A phenylalanine on a surface loop is the most distinctive residue of this site on the target, a thiol-disulfide isomerase and thioredoxin from Sediminispirochaeta. The binder is a helical miniprotein of 82 residues.

Target sequence: MLESVTTLTEYSKRVETTPLFLAYFTAPGCGVCTSIRPKIEGLLAAHPSIESCIIDISTQQKISAQLSIFSIPAVLFYAQGKETIREARYFSVEQLEEKIERYQALLEE

Starting binder: DEEEKMERIMKQFEELMEELEELEEEFEEAEDEEDRREIRREIREIERQIKYFIEALKKNEPEFFDEFIRRFRRRLRRRRRR

This is the structural model for those sequences.
Amino acid sequence: MLESVTTLTEYSKRVETTPLFLAYFTAPGCGVCTSIRPKIEGLLAAHPSIESCIIDISTQQKISAQLSIFSIPAVLFYAQGKETIREARYFSVEQLEEKIERYQALLEE
Amino acid sequence: DEEEKMERIMKQFEELMEELEELEEEFEEAEDEEDRREIRREIREIERQIKYFIEALKKNEPEFFDEFIRRFRRRLRRRRRR
């Protein structure tokens, strides 16, 4: 579920306490973001063990700047608290899902 | 590392500028008014992202902003040859 996060403290806590965490970065008026978002939601629906959040870079600038996200759409993915995937602007959600599935399989053994 | 972060900043900005340039070329080549209106909307979206990029960097990462401006101005000078 893509729920908003409003502070770096909350973001960091989620990253540190969840085995698989995905952050999706967007803003109003982003046409590419509109096209990508349903694919991200589909990925998350297919993988309910992944916790997630959505960050609006226009209103949560401190979070996005701290994470060096200045262009959108973007995805950060964490496994065991470590950033393992960083994608921005143009990326294949299918390839992203394949990478995530490998991490998920390793943790579920 | 500060240099690696600076490279990420510059790469993100350059990608936006390249996309804007491509859209501006498409706009000049488009003959249908509906196509031109759609391309103009896309140009406005990229311009908003560029404006956000600069404002967010300046506000939240002022040391990197100073270096960003130096690198951006240097690249403009090389391309235009004033």
């Amino acid at each position: 579920m893509l729920e908003s996060v409003t502070t770096l403290t909350e973001y960091s806590k989620r990253v540190e306490t969840t085995p698989l965490f995905l952050a999706y970065f967007t803003a109003p008026g982003c046409g590419v973001c509109t096209s990508i978002r349903p694919k991200i939601e589909g990925l998350l629906a297919a993988h309910p063990s992944i916790e997630s959040c959505i960050i609006d870079i226009s209103t949560q600038q401190k979070i996005s700047a701290q994470l060096s996200i200045f262009s959108i759409p973007a995805v950060l993915f964490y496994a065991q608290g470590k950033e393992t995937i960083r994608e921005a602007r143009y990326f294949s959600v299918e390839q992203l899902e394949e990478k995530i599935e490998r991490y998920q399989a390793l943790l579920e053994e | 590392d500060e240099e690696e972060k600076m490279e990420r900043i510059m790469k993100q900005f350059e990608e936006l500028m390249e996309e804007l340039e491509e859209l501006e070329e498409e706009f000049e080549e488009a003959e249908d008014e509906e196509d031109r209106r759609e391309i103009r909307r896309e140009i406005r979206e990229i311009e908003r992202q560029i404006k956000y990029f600069i404002e967010a960097l300046k506000k939240n990462e002022p040391e990197f902003f100073d270096e960003f401006i130096r690198r951006f101005r240097r690249r403009l000078r090389r391309r235009r040859r004033r």

All structures and binding effects here come from computation, not measurement. Each variant makes substitutions in the running best, initially the starting binder.

## Variant 1: positions 9 and 53

Changing isoleucine 9 to phenylalanine and phenylalanine 53 to lysine gives a variant predicted to underperform the running best by far. Both original side chains rest against the target's loop phenylalanine, Phe70. The variant cannot be placed reliably, but crowding that ring or burying a charge beside it could be costly.

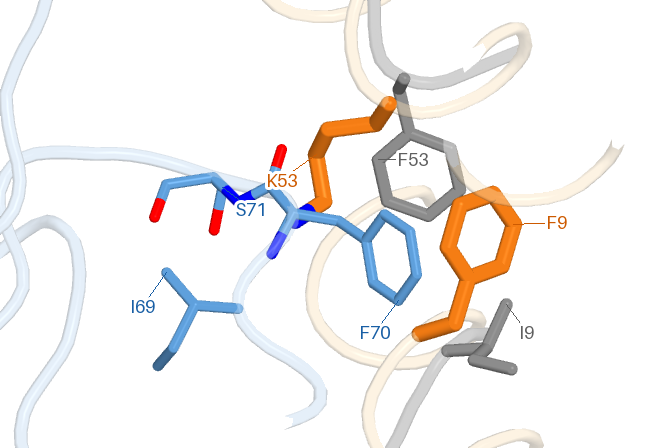
Isoleucine 9 to phenylalanine and phenylalanine 53 to lysine, overlaid on the earlier pose near target Ile69, Phe70 and Ser71, with old side chains gray, new ones orange and target residues blue. The close-ups each come from a single predicted structure, whose polar contacts are dashed; the text follows the consensus of the predictions, so the two can differ.

## Variant 2: position 19

Glutamate 19 to tryptophan produces looser predicted binding. The glutamate, on helix 1, forms a salt bridge with target Arg89 and a hydrogen bond with Tyr90. Tryptophan's contacts are uncertain, but it cannot supply that charge pairing.

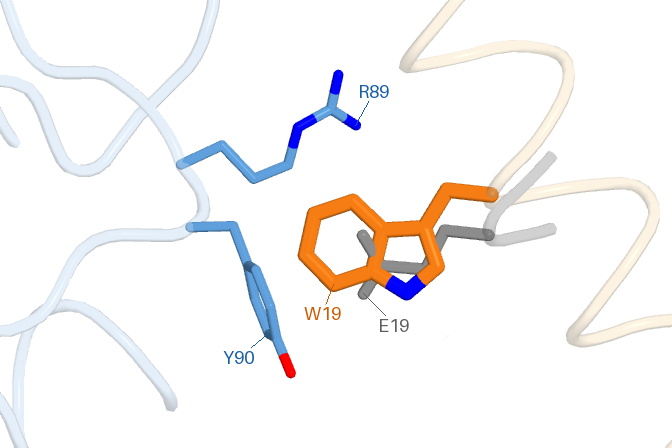
Glutamate 19 to tryptophan, beside target Arg89 and Tyr90.

## Variant 3: positions 59 and 76

With lysine 59 to asparagine and leucine 76 to methionine, the modelled grip is about as tight as before. Either residue at 59 only grazes target Gln61, and position 76, on helix 3, makes no lasting contact. Neither substitution is kept.

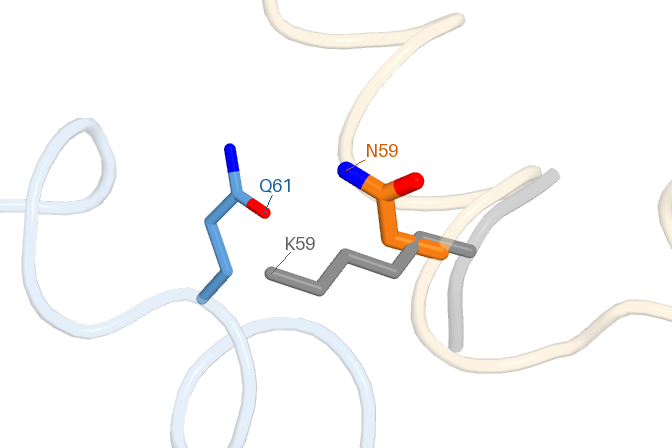
Lysine 59 to asparagine, beside target Gln61.

## Variant 4: positions 45 and 57

Relative to the running best, glutamate 45 to arginine with leucine 57 to arginine greatly weakens the predicted association. On helix 2, Glu45 hydrogen-bonds to the backbone of target Gly31, while Leu57 lies against target Phe70. No dependable pose emerges, and either the charge reversal or the lost hydrophobic contact could be responsible.

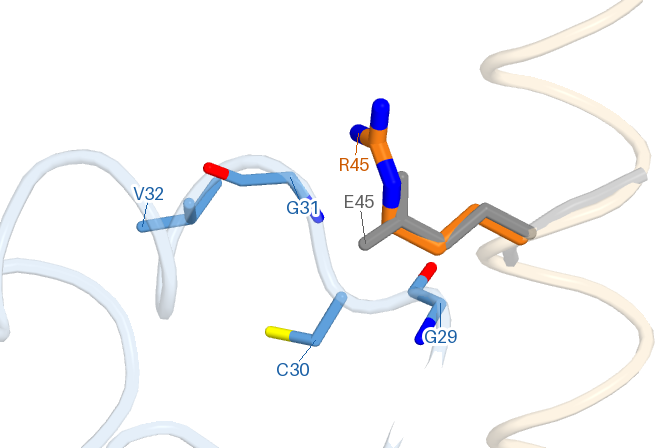
Glutamate 45 to arginine, overlaid on the earlier pose near target Gly29 to Val32.

## Variant 5: positions 12 and 60

Glutamine 12 to histidine with asparagine 60 to leucine is expected to weaken binding sharply. The glutamine hydrogen-bonds to the target backbone at Ser68, Phe70 and Ser71, and the asparagine touches target Ala65. The new geometry is unresolved, though a rigid ring may be unable to reproduce the glutamine's bonds.

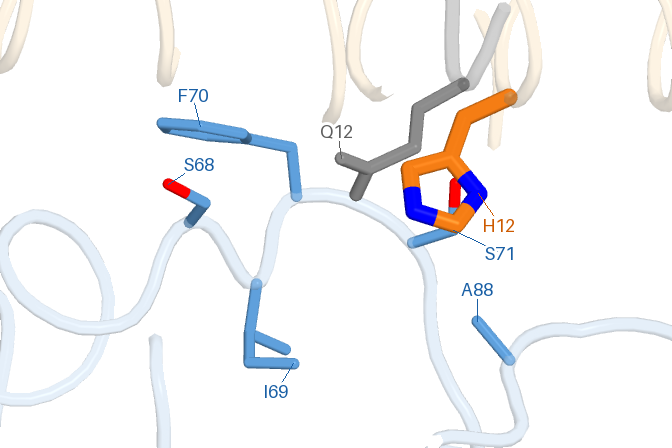
Glutamine 12 to histidine, beside target Ser68 to Ser71.

## Variant 6: positions 12 and 56

Glutamine 12 to leucine with alanine 56 to glycine falls far below the running best in the prediction, with no reliable pose. Both original residues touch target Phe70. Leucine's side chain cannot hydrogen-bond, and glycine tends to destabilize helices, so either may contribute.

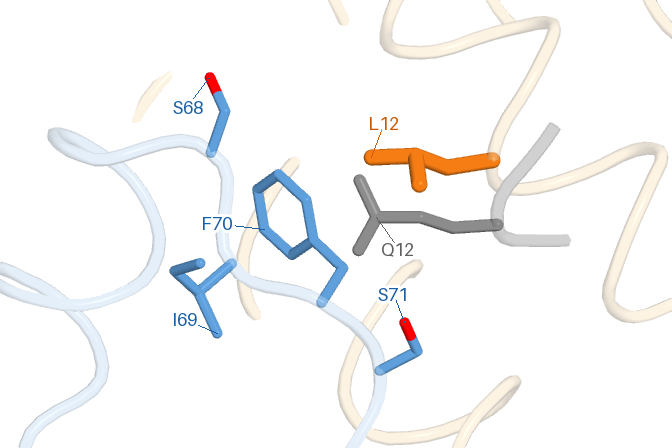
Glutamine 12 to leucine, beside target Ser68 to Ser71.

## Variant 7: position 61

Glutamate 61 to alanine produces tighter predicted binding and is carried forward. This loop glutamate skims target Ala65, Gln66 and Phe70, whereas alanine only brushes Phe70. Removing an unpaired charge near a hydrophobic patch may help. Elsewhere, binder Arg8 gains a salt bridge to target Glu83, and binder Glu45 loses its packing against target Gly29.

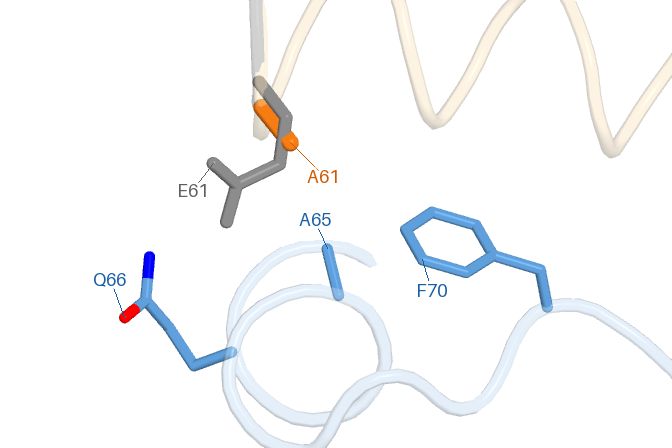
Glutamate 61 to alanine, beside target Ala65, Gln66 and Phe70.

## Variant 8: positions 49 and 60

With glutamine 49 to asparagine and asparagine 60 to glutamate, the modelled grip tightens, giving a new running best. The shorter amide at 49 trades a hydrogen bond to target Arg89 for bonds to the backbone of Phe70 and Ile72. Position 60 loses its hydrogen bond to target Gln61 but adds packing against Lys62, while the recent salt bridge to Glu83 disappears. Backbone may be a steadier partner than a flexible arginine, although the paired substitutions leave the credit undecided.

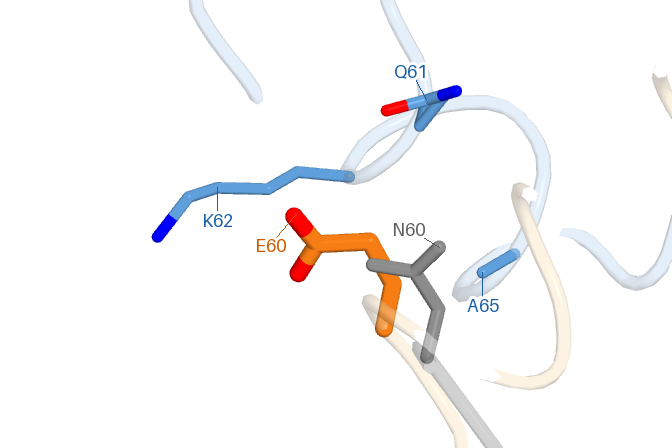
Asparagine 60 to glutamate, beside target Gln61, Lys62 and Ala65.

## Variant 9: position 19

Glutamate 19 to glutamine weakens the predicted association. Glutamine still leans on target Tyr90 but no longer hydrogen-bonds to it, and the salt bridge to Arg89 becomes a hydrogen bond. Since shape hardly changes, charge probably matters here, consistent with the tryptophan result.

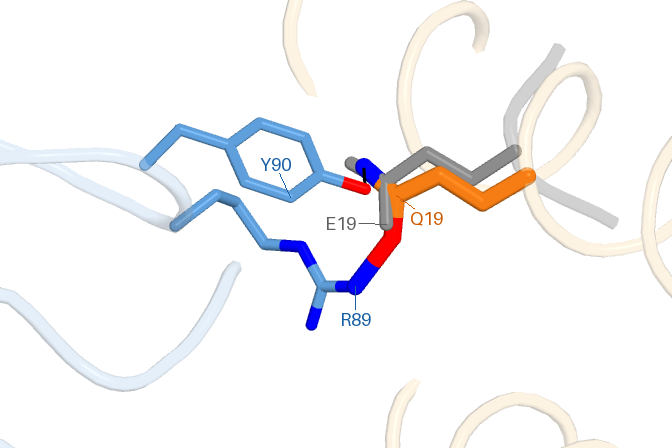
Glutamate 19 to glutamine, beside target Arg89 and Tyr90.

## Variant 10: positions 45 and 53

Glutamate 45 to aspartate with phenylalanine 53 to valine is expected to weaken binding greatly. Aspartate keeps the bond to target Gly31 and valine still touches Phe70, so the contacts do not explain the loss. Valine may simply cover less of the ring.

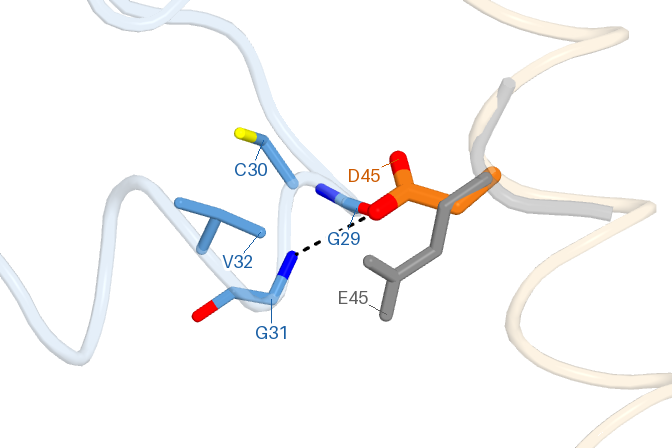
Glutamate 45 to aspartate, beside target Gly29 to Val32.

## Variant 11: position 16

Leucine 16 to alanine is predicted to underperform the running best by a wide margin. Leucine lies against target Arg89 at this stage, and without it the binder finds no convincing placement. Its nonpolar bulk probably supports the interface, the binder's own fold, or both.

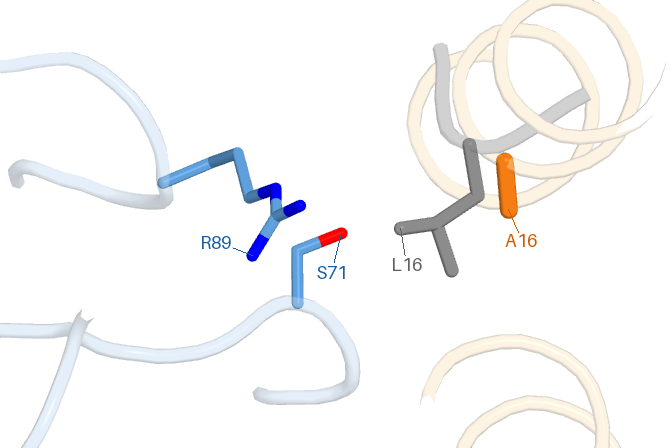
Leucine 16 to alanine, beside target Ser71 and Arg89.

## Variant 12: position 12

Glutamine 12 to tryptophan produces far looser predicted binding and an uncertain pose. This time position 12 changes alone. Together with the histidine and leucine variants, it suggests that the target's loop backbone needs a slim amide that both donates and accepts hydrogen bonds.

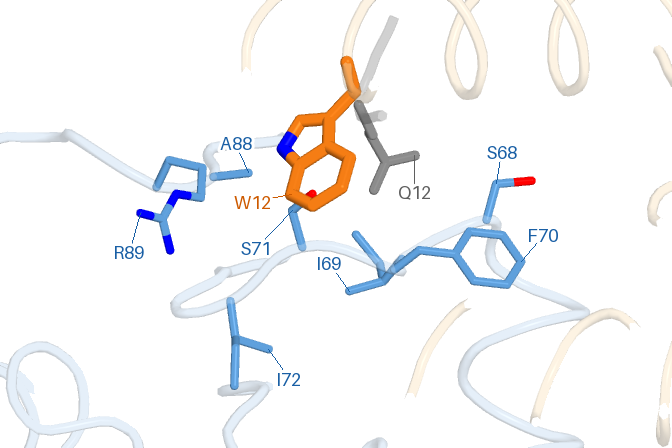
Glutamine 12 to tryptophan, overlaid on the earlier pose near target Ser68 to Ile72, Ala88 and Arg89.

## Variant 13: positions 16 and 45

With leucine 16 to glutamate and glutamate 45 to alanine, the modelled grip is much looser. The original residues meet target Arg89 and Gly31, respectively, and their replacements cannot be located reliably. Losing the leucine might suffice, as in variant 11, but alanine also lacks a group to bond with Gly31.

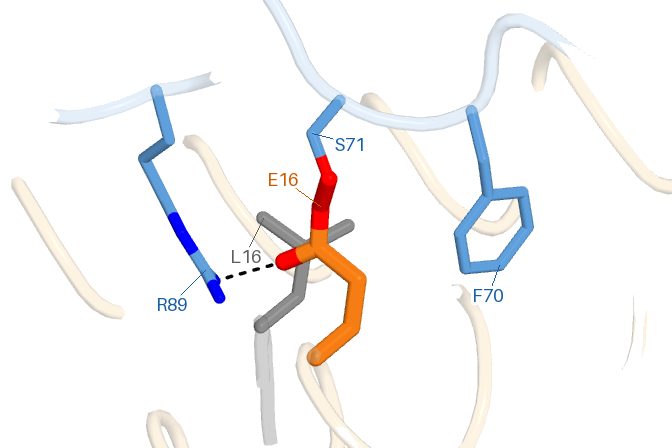
Leucine 16 to glutamate, beside target Phe70, Ser71 and Arg89.

## Variant 14: positions 10 and 56

Methionine 10 to lysine with alanine 56 to isoleucine strengthens the predicted association, and both are carried forward. Isoleucine retains alanine's contacts with target Gln61 and Phe70 and also reaches Ile57 and Ala65. Fuller packing is the likely explanation, though position 10, with no stable target contact in either form, could act indirectly.

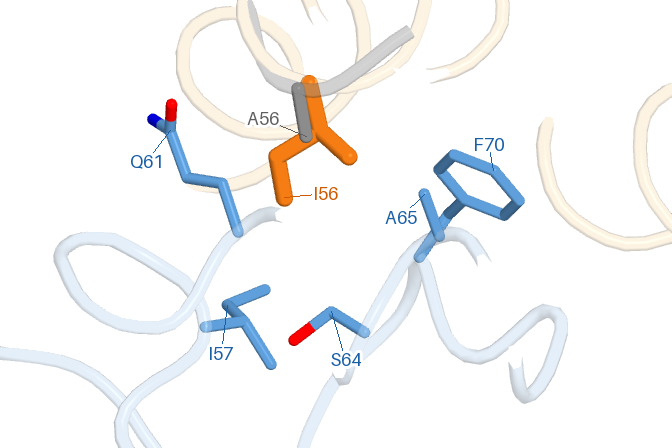
Alanine 56 to isoleucine, beside target Ile57, Gln61, Ala65 and Phe70.

## Variant 15: position 15

Glutamate 15 to glutamine is expected to leave binding about as it is, and is not kept. Glutamate has no persistent partner on the target, while glutamine settles against Arg89. An added contact need not bring a gain.

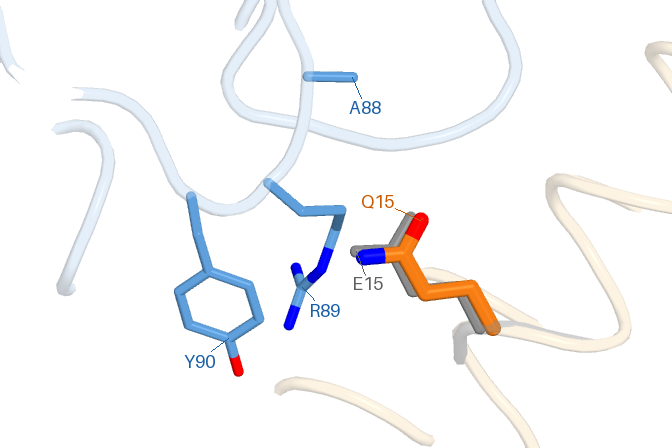
Glutamate 15 to glutamine, beside target Ala88, Arg89 and Tyr90.

## Variant 16: positions 12 and 52

Glutamine 12 to methionine with tyrosine 52 to glutamine is predicted to trail the running best by far. Methionine touches target Phe70 but loses the backbone hydrogen bonds. Tyrosine packs against target Ala27 and Ser58 and bonds to the Pro28 backbone, whereas its replacement only skims that surface. Both losses plausibly contribute.

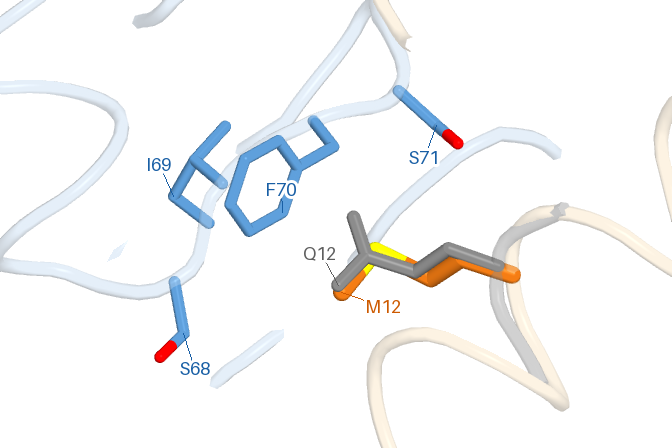
Glutamine 12 to methionine, beside target Ser68 to Ser71.

## Variant 17: position 60

Glutamate 60 to asparagine produces roughly equivalent predicted binding, so glutamate stays. Both residues contact target Gln61 and Lys62, and asparagine adds a hydrogen bond to Gln61. This reversal suggests that binder Asn49 drives the gain in variant 8, although the surrounding sequence now differs.

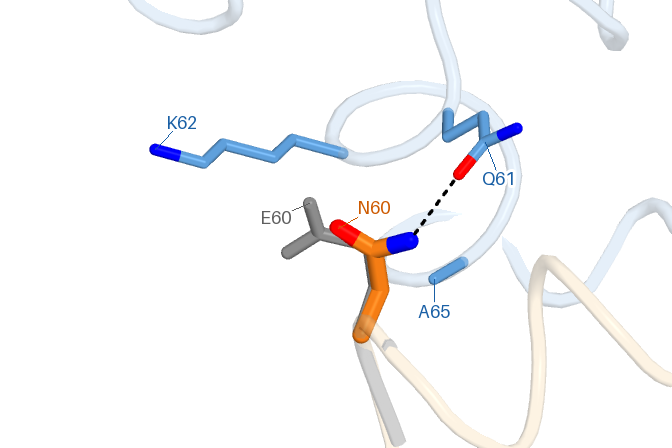
Glutamate 60 to asparagine, beside target Gln61, Lys62 and Ala65.

## Variant 18: positions 45 and 61

With glutamate 45 to aspartate and alanine 61 to leucine, the modelled grip is essentially unchanged, and neither is kept. Aspartate preserves the bond to target Gly31, and leucine adds packing against Ala65 and Phe70. This points toward valine as the problem in variant 10, unless leucine masks a cost of aspartate here.

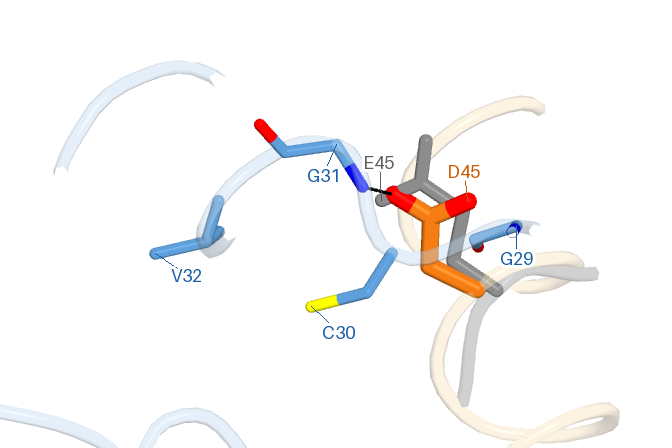
Glutamate 45 to aspartate, beside target Gly29 to Val32.

## What this target wants

The best design is variant 14, which includes the substitutions of variants 7 and 8 and is predicted to bind far better than the start.

Final binder: DEEEKMERIKKQFEELMEELEELEEEFEEAEDEEDRREIRREIREIERNIKYFIEILKKEAPEFFDEFIRRFRRRLRRRRRR

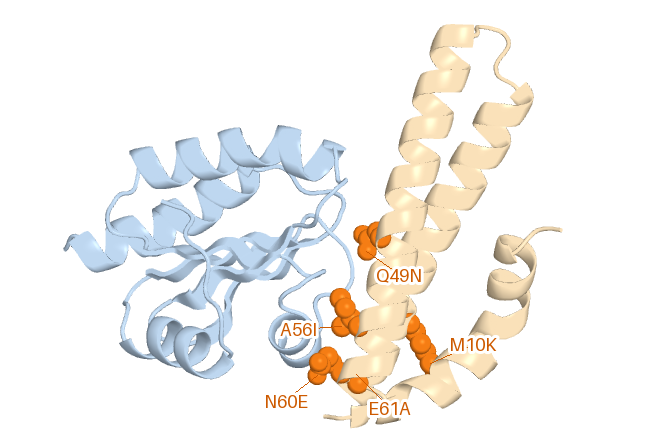
The final complex, with the target pale blue, the binder pale orange and side chains that differ from the start as orange spheres.

The predictions favor hydrophobic cover for target Phe70, supplied by binder Ile9, Phe53, Ile56 and Leu57. They also favor amides at binder positions 12 and 49, glutamine and asparagine respectively, that hydrogen-bond to the same loop's backbone. On one flank, binder Leu16 and Glu19 offer target Arg89 nonpolar bulk and a negative charge. On the other, binder Tyr52 and an acidic residue at 45 engage the target backbone at Pro28 and Gly31, though neither position is tested alone.

The predictions argue against replacing Gln12, shrinking Leu16, neutralizing Glu19 or placing charged side chains beside the target's Phe70 ring.